An antibody Fv against a YCII-related domain-containing protein

The site on this YCII-related domain-containing protein poses a problem of mixed chemistry. Its helices, strand and loops place small nonpolar side chains among carboxylates, histidines and an arginine. A binder must cover the nonpolar surface while compensating any polar group that it takes away from water.

Target: MATRNVWTMAIFALTTDHGPHWDPGRGIREQEAWPAHAAFMDGLVDDGFLLLGGPLGDGEHTLHMVEAADEHEVAARMGEDPWAVTGLLRIGAVERWSIWLGSRPASRLE

Starting Fv: VH: QVQLQESGPGLVKPSQTLSLTCSFSGFSMDDSLVIVGWIRQPSGKGLEWLAYIDLIDLRFYNPSLKSRLTISKDTSKNQVSLKITSVTAADTAVYFCARIKSASDRYWGQGTLVTVSS VL: DIQMTQSTSSLSASVGDRVTITCRASQRIIYHLAWYQQKPGKAVKLLIYYARDLRSGVPSRFSGSGSGTDYTLTISSLQQEDFATYFCQQNEDFPWTFGQGTKLEIK

Folding the sequences together gives this model.
Amino acid sequence: MATRNVWTMAIFALTTDHGPHWDPGRGIREQEAWPAHAAFMDGLVDDGFLLLGGPLGDGEHTLHMVEAADEHEVAARMGEDPWAVTGLLRIGAVERWSIWLGSRPASRLE
Amino acid sequence: QVQLQESGPGLVKPSQTLSLTCSFSGFSMDDSLVIVGWIRQPSGKGLEWLAYIDLIDLRFYNPSLKSRLTISKDTSKNQVSLKITSVTAADTAVYFCARIKSASDRYWGQGTLVTVSS
Amino acid sequence: DIQMTQSTSSLSASVGDRVTITCRASQRIIYHLAWYQQKPGKAVKLLIYYARDLRSGVPSRFSGSGSGTDYTLTISSLQQEDFATYFCQQNEDFPWTFGQGTKLEIK
């Protein structure tokens, strides 16, 4: 098990948007290859990359909080999503997030 | 291990329909995480995606050509086909098929030249 | 559509040279850029994905860099087999688009 160097890790906020292959007539779990996407996202949670994630507002966008060394790692990891490869999702914004405040443990969000 | 091979008519007359077939091995389109599609390169010009398709017939067509393109698959034969209607000299190109599974897992065929000429 | 521009259509170089090929996107992209090698009559080969990640089996003399709108492929010590056409492709947004290519010729 590799220990990540805390001096090089940062938190990022990233959004994903529906891509051109998203079927607006279906819910998220009814989209093509949902199980593969779900397994991919679970893997990101399991290895500590994805800290929080979920849809915003009406569900057209999702927001994720991730831990990575840099923006390139964020883009590369999220780009391996089966839904990113096939065009159901695309990455919107990626921004380093300097978190100064918090009162809610991540474990309460599951 | 993954291999793709294009086949086509070589020469097509203007106004006819160009038909291309991609035969592949080393993978199956039973996995909906894989797309297969077509790219072309006219002589001395850049590359242009034309269309792609997956297991459940999810299709993308380049909007500039959409009205003339039809992509289809025959999963039992490991084939993906492209038709281009009403061809002109502008459709003269090398046509490639390609498979994409992930960012690092992309394979192209060797290409087949199609010339549109009277 | 995102336009990809390779301003240099051809380069002449000698074996052992360091070569740099550039690619510019018409708008900011987030590292979803690939580099390909094309030789006549051969299957196009993926070299670099995510702007700087080397595909397995590609020699380490190839490297990618850049961010935002400006991306670069570098060959650190050119070999005889590296004479080919190189093009970039963005896969950030559909349709996926390519640069026009840069032909690397032996001097």

All structures, and all judgments of stronger, weaker or unchanged binding, are computed rather than measured. Numbering is sequential along each chain. Antibody residues are marked heavy-chain or light-chain, and unmarked residues belong to the target. Each variant is made from, and compared with, the working design, the best up to that point.

1. Heavy-chain Arg59→Lys + light-chain Glu92→Tyr replaces an arginine that grazes His21 and a glutamate that grazes Arg90 and Ile91. Under these swaps, predicted binding is better, and both are kept. The lysine has no lasting contact, while the tyrosine lies against Arg90 and hydrogen-bonds to the Ile91 backbone. Light-chain Asp53 gains a hydrogen bond to His72, though light-chain His32 and Tyr50 lose bonds to the target backbone. The new tyrosine contacts may help, but neither swap is tested alone.

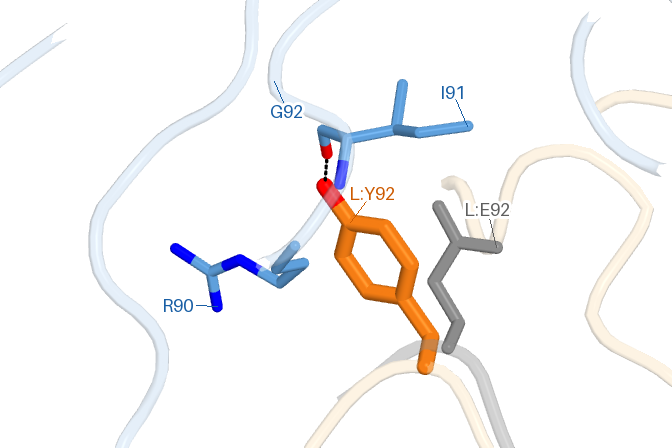
Light-chain Glu92→Tyr, with the old side chain gray, the new one orange, and target Arg90, Ile91 and Gly92 blue. Throughout, dashed lines are the polar contacts of just the one model drawn; the discussion ignores those that don't recur across predictions.

2. Heavy-chain Leu58→Arg changes a CDR-H2 residue in marginal contact with Glu32 and Leu88. Relative to the working design, computed binding improves, and the swap stays. The arginine rests on His21 and hydrogen-bonds to its backbone. A long, flexible cation plausibly suits a region that includes the acidic Glu32.

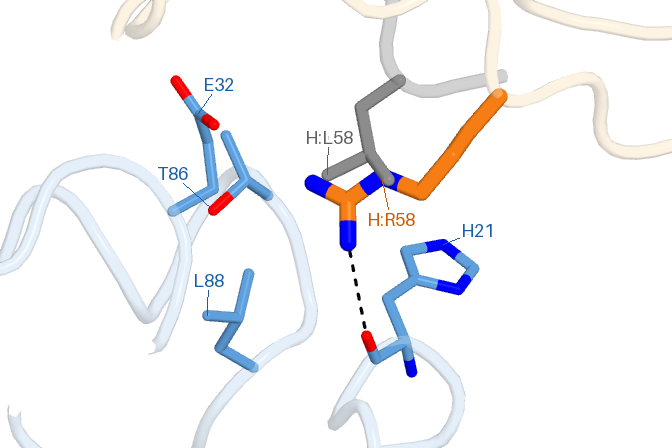
Heavy-chain Leu58→Arg with target His21, Glu32, Thr86 and Leu88.

3. Light-chain Tyr31→Leu alters a CDR-L1 residue lying across the helical Glu71, His72 and Ala75. Introduced into this binder, it is a predicted setback, and tyrosine remains. Leucine reaches the same residues, so the difference probably lies in how well its smaller, branched shape covers them.

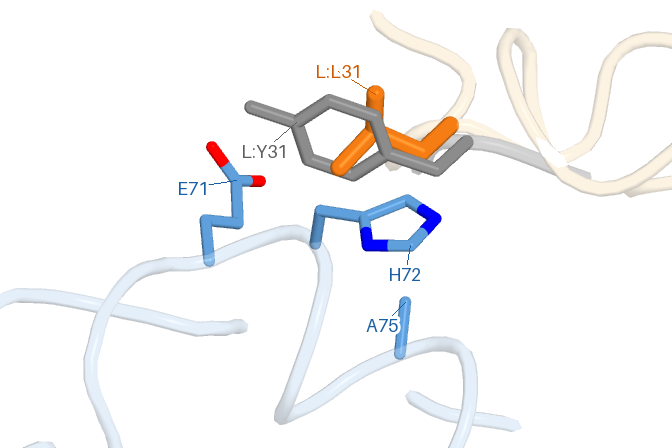
Light-chain Tyr31→Leu with target Glu71, His72 and Ala75.

4. Light-chain Tyr31→Phe removes only the hydroxyl from the ring over Glu71, His72 and Ala75. The computed call is unchanged binding, and the swap is not adopted. Phenylalanine keeps these contacts, suggesting that the ring matters more than its hydroxyl.

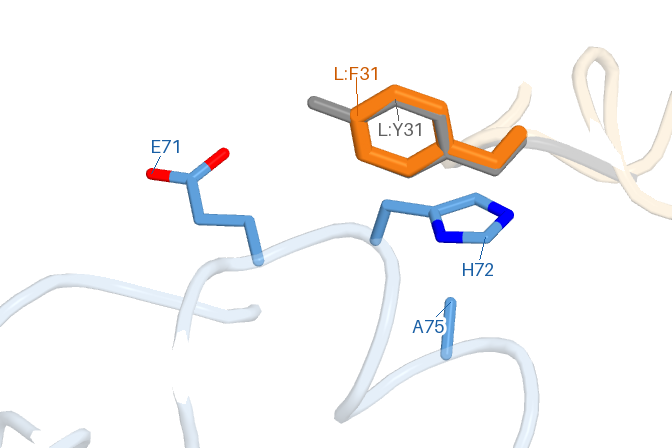
Light-chain Tyr31→Phe with target Glu71, His72 and Ala75.

5. Heavy-chain Ile35→Gln puts an amide at a CDR-H1 position with no persistent target contact. Modelled binding rises, and glutamine is carried forward. It only brushes His21, Val85 and Thr86. Light-chain Arg52 gains a hydrogen bond to His72, while heavy-chain Tyr52 and Arg58 lose theirs to His21. These mixed changes do not readily explain the gain.

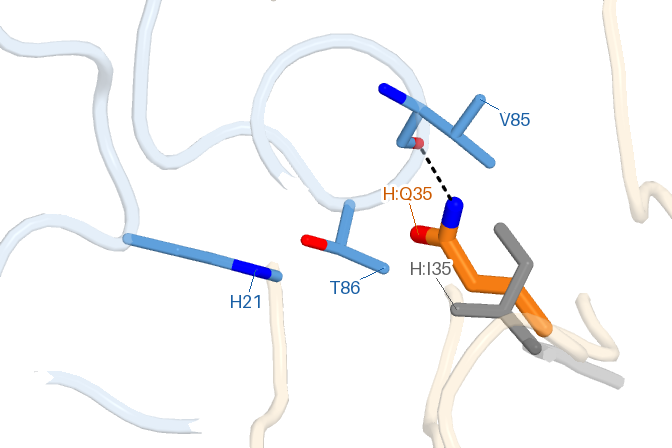
Heavy-chain Ile35→Gln with target His21, Val85 and Thr86.

6. Heavy-chain Lys101→Tyr replaces a CDR-H3 residue that just reaches Val85. The model suggests lower affinity than before, so lysine stays. Tyrosine is equally peripheral, while light-chain Tyr50 gains a hydrogen bond to Glu80 and light-chain Phe94 meets Pro20. The contacts leave the decline unexplained, although losing a positive charge may be costly against an acidic target.

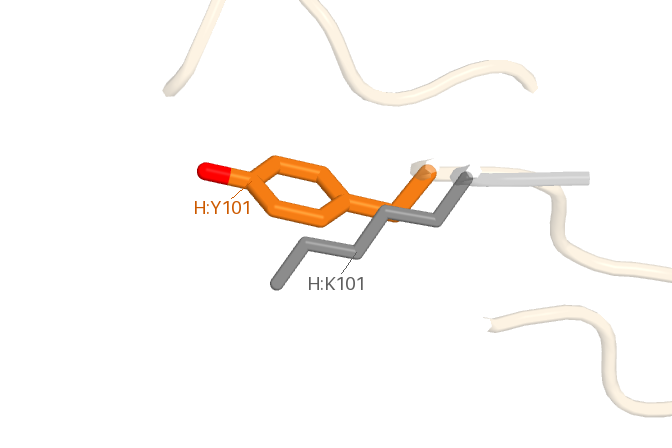
Heavy-chain Lys101→Tyr, with no target residue near enough to be drawn.

7. Heavy-chain Arg58→Phe exchanges the cation resting on His21 for an aromatic ring. Under this swap, predicted binding is far worse, and arginine is retained. Phenylalanine still lies against His21, so that contact alone seems insufficient. The missing property may be charge or flexibility.

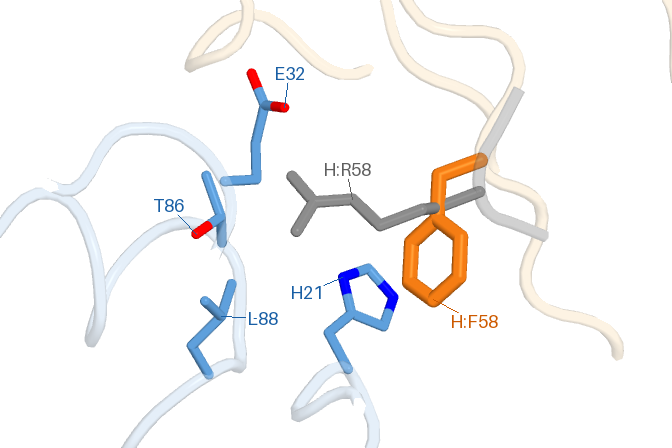
Heavy-chain Arg58→Phe with target His21, Glu32, Thr86 and Leu88.

8. Heavy-chain Arg58→Tyr + light-chain Tyr31→Phe changes the residue on His21 and the ring over Glu71, His72 and Ala75. Relative to the working design, computed binding deteriorates, and the pair is dropped. Both positions keep their partners. The new tyrosine hydrogen-bonds to the His21 backbone and heavy-chain Tyr52 also bonds to His21, but light-chain Arg52 loses its salt bridge to Asp70 and hydrogen bond to His72. Because the light-chain swap is neutral alone, removal of the arginine is the likelier cause, and a hydrogen bond apparently cannot make up for it.

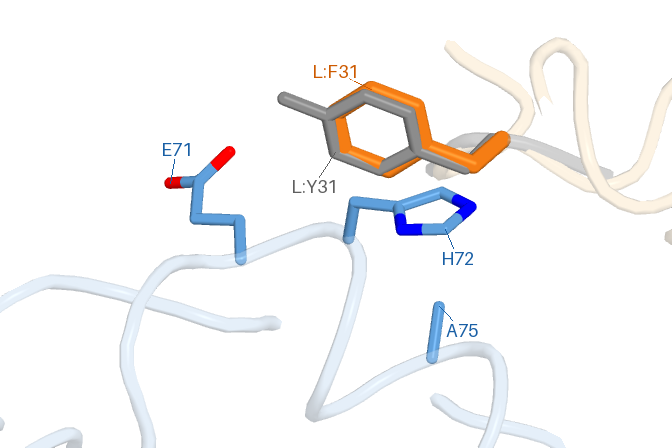
Light-chain Tyr31→Phe in the paired variant, with target Glu71, His72 and Ala75.

9. Light-chain Tyr31→Thr substitutes a short polar side chain for the ring spanning Glu71, His72 and Ala75. In this binder it is a predicted setback and is set aside. Threonine reaches only His72. Light-chain Ile30 picks up Glu71 and Val94, while light-chain Tyr50 loses Gly79. Taken with leucine and phenylalanine, this implies that the helix favors a broad aromatic face.

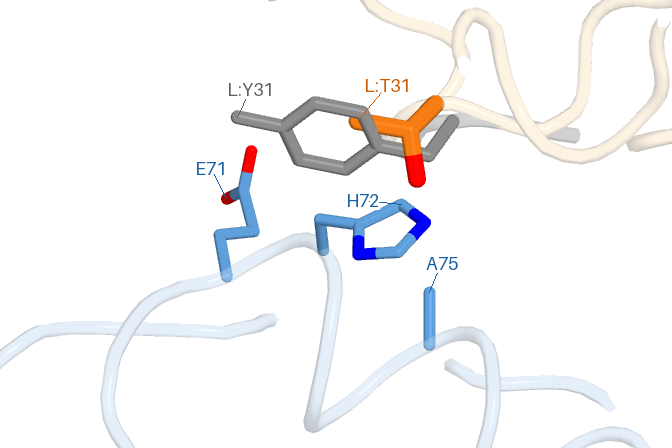
Light-chain Tyr31→Thr with target Glu71, His72 and Ala75.

10. Light-chain Phe94→Leu changes a CDR-L3 residue that has no stable target contact in the working design. The computed call is improved binding, and leucine is adopted. It settles against Pro20, which heavy-chain Phe60 releases, and heavy-chain Tyr52 regains its hydrogen bond to His21. The smaller side chain may fit more easily beside this target loop.

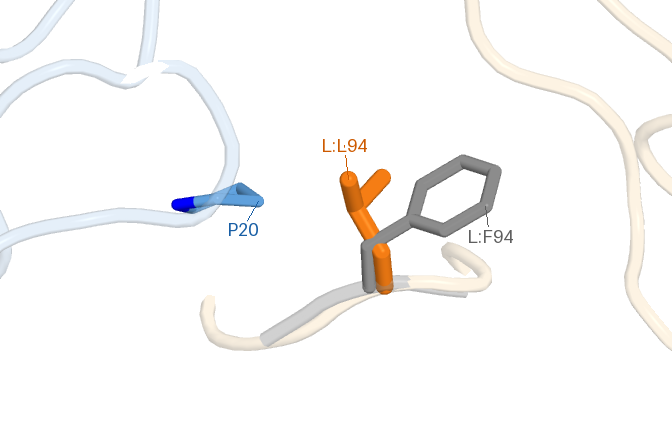
Light-chain Phe94→Leu with target Pro20.

11. Heavy-chain Ser32→Phe + heavy-chain Leu55→Tyr replaces a serine that skims Thr86 and a leucine with no regular target partner. Modelled binding rises, and both swaps are kept. Phenylalanine covers Ala33, Ala36 and Pro82, and tyrosine hydrogen-bonds to Glu32. Heavy-chain Leu33 also gains Thr86, and heavy-chain Gln35 bonds to the Val85 backbone. Nonpolar burial and polar pairing may both contribute, in shares this variant cannot separate.

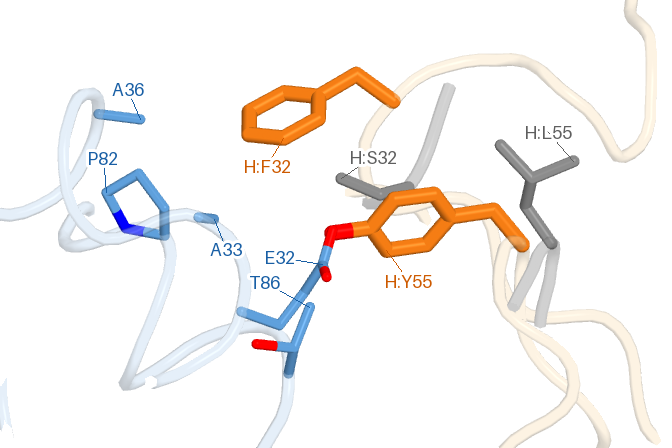
Heavy-chain Ser32→Phe + heavy-chain Leu55→Tyr with target Glu32, Ala33, Ala36, Pro82 and Thr86.

12. Light-chain Ile30→Phe + light-chain Tyr92→Phe acts along the target strand, where the isoleucine contacts Ile91 and the tyrosine lies on Arg90 and bonds to the Ile91 backbone. The model suggests lower affinity than before, and neither swap is kept. Light-chain Phe30 spreads over Ile91, Ala93 and Val94, while light-chain Phe92 touches Ile91 but lacks the hydrogen bond and the Arg90 contact. Light-chain Arg28 gains a salt bridge to Glu71, and light-chain Tyr50 trades contact with Ala75 for hydrogen bonds to Glu80 and the Gly79 backbone. The lost tyrosine interactions may outweigh these gains, though the added bulk in CDR-L1 could also be responsible.

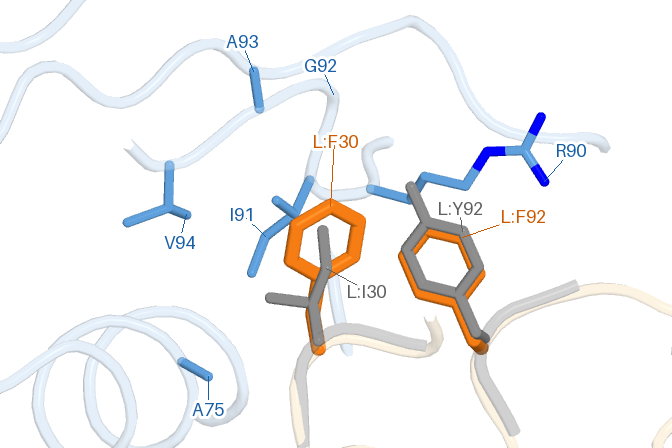
Light-chain Ile30→Phe + light-chain Tyr92→Phe with target Arg90, Ile91, Ala93 and Val94.

13. Heavy-chain Leu33→Arg places a charge where leucine contacts Pro82, Val85 and Thr86. Under this swap, predicted binding is essentially unaffected, and leucine stays. Arginine keeps only Val85, and heavy-chain Gln35 loses its bond to that residue's backbone. The contacts do not show what offsets these losses.

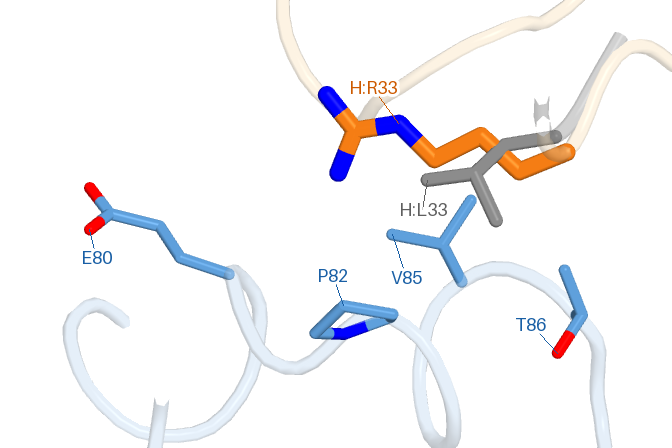
Heavy-chain Leu33→Arg with target Glu80, Pro82, Val85 and Thr86.

14. Light-chain Arg28→Ser shortens a side chain that hydrogen-bonds to the Gly92 backbone. Computed binding persists about unchanged, and the working design keeps arginine. Serine makes no lasting contact, so the bond probably adds little, perhaps because water replaces it easily.

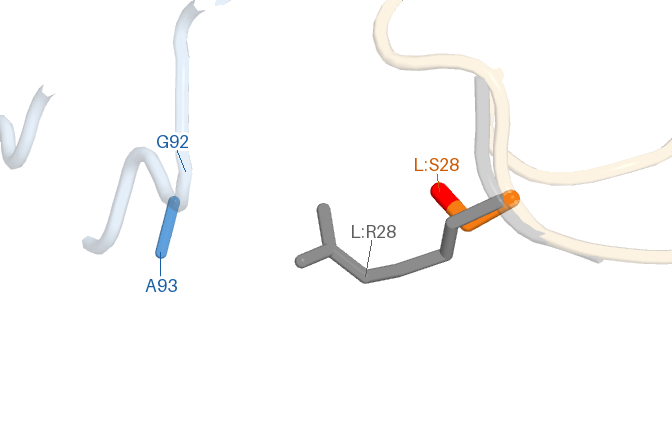
Light-chain Arg28→Ser with target Gly92 and Ala93.

15. Light-chain Tyr50→Phe alters a CDR-L2 residue that covers Ala75, Ala76 and Gly79 and bonds to His72 through its own backbone. Introduced here, it is predicted to be neutral and is not carried forward. Phenylalanine loses Ala75 but preserves the other contacts, including the backbone bond, so the hydroxyl appears dispensable.

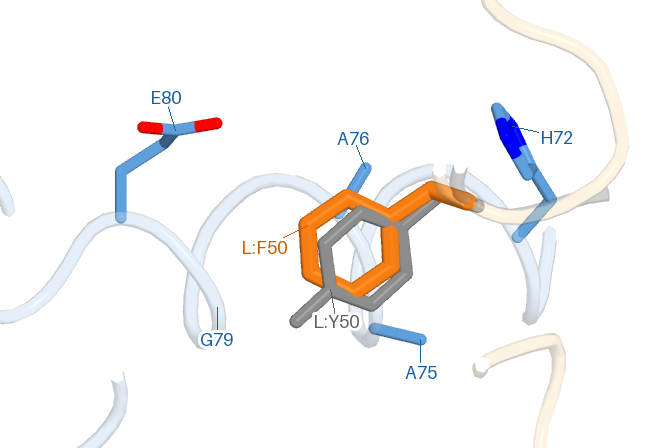
Light-chain Tyr50→Phe with target His72, Ala75, Ala76, Gly79 and Glu80.

16. Heavy-chain Tyr55→Phe + light-chain Tyr50→Phe removes the hydroxyls from the tyrosine bonded to Glu32 and the one over Ala75, Ala76 and Gly79. The computed call is weakened binding, and both tyrosines remain. Heavy-chain Phe55 loses the Glu32 bond and merely grazes Thr86, while light-chain Phe50 behaves as it does alone. Since that swap is neutral by itself, the lost bond to Glu32 is the likely cause.

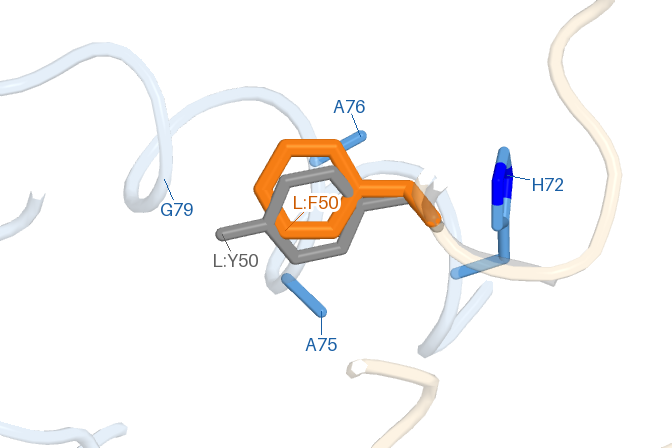
Light-chain Tyr50→Phe in the paired variant, with target His72, Ala75, Ala76 and Gly79.

The best design in the series is variant 11, predicted to bind far better than the start, with a confidently modelled interface. It carries heavy-chain Ser32→Phe + Ile35→Gln + Leu55→Tyr + Leu58→Arg + Arg59→Lys and light-chain Glu92→Tyr + Phe94→Leu.

Final Fv: VH: QVQLQESGPGLVKPSQTLSLTCSFSGFSMDDFLVQVGWIRQPSGKGLEWLAYIDYIDRKFYNPSLKSRLTISKDTSKNQVSLKITSVTAADTAVYFCARIKSASDRYWGQGTLVTVSS VL: DIQMTQSTSSLSASVGDRVTITCRASQRIIYHLAWYQQKPGKAVKLLIYYARDLRSGVPSRFSGSGSGTDYTLTISSLQQEDFATYFCQQNYDLPWTFGQGTKLEIK

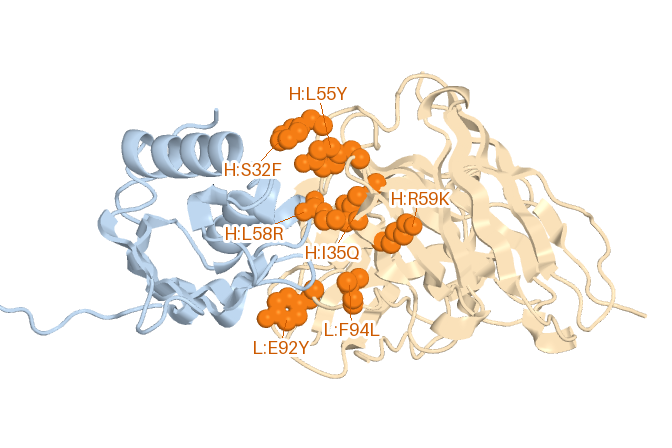
The whole final complex, with the target pale blue, the binder pale orange, and side chains that differ from the start as orange spheres.

On the light chain, the predictions favor aromatic rings at positions 31 and 50 against the helix running from Glu71 to Gly79, with tyrosine or phenylalanine serving at either, and leucine at position 94 beside Pro20. On the heavy chain, they favor arginine at position 58 beside His21, glutamine at 35 near Val85, and a hydrogen-bond donor such as tyrosine at 55 for Glu32. Heavy-chain Phe32 on the alanine and proline patch and light-chain Tyr92 on the strand also belong to the favored interface, though their support comes only from paired swaps. Light-chain Arg52 and Asp93 form salt bridges with the target's Asp70 and Arg90, but their importance is untested.

Heavy-chain position 33 and light-chain position 28 each tolerate the swap tried. The predictions argue against aromatic residues at heavy-chain position 58, tyrosine at heavy-chain position 101, smaller nonaromatic residues at light-chain position 31, and phenylalanines at light-chain positions 30 and 92 together.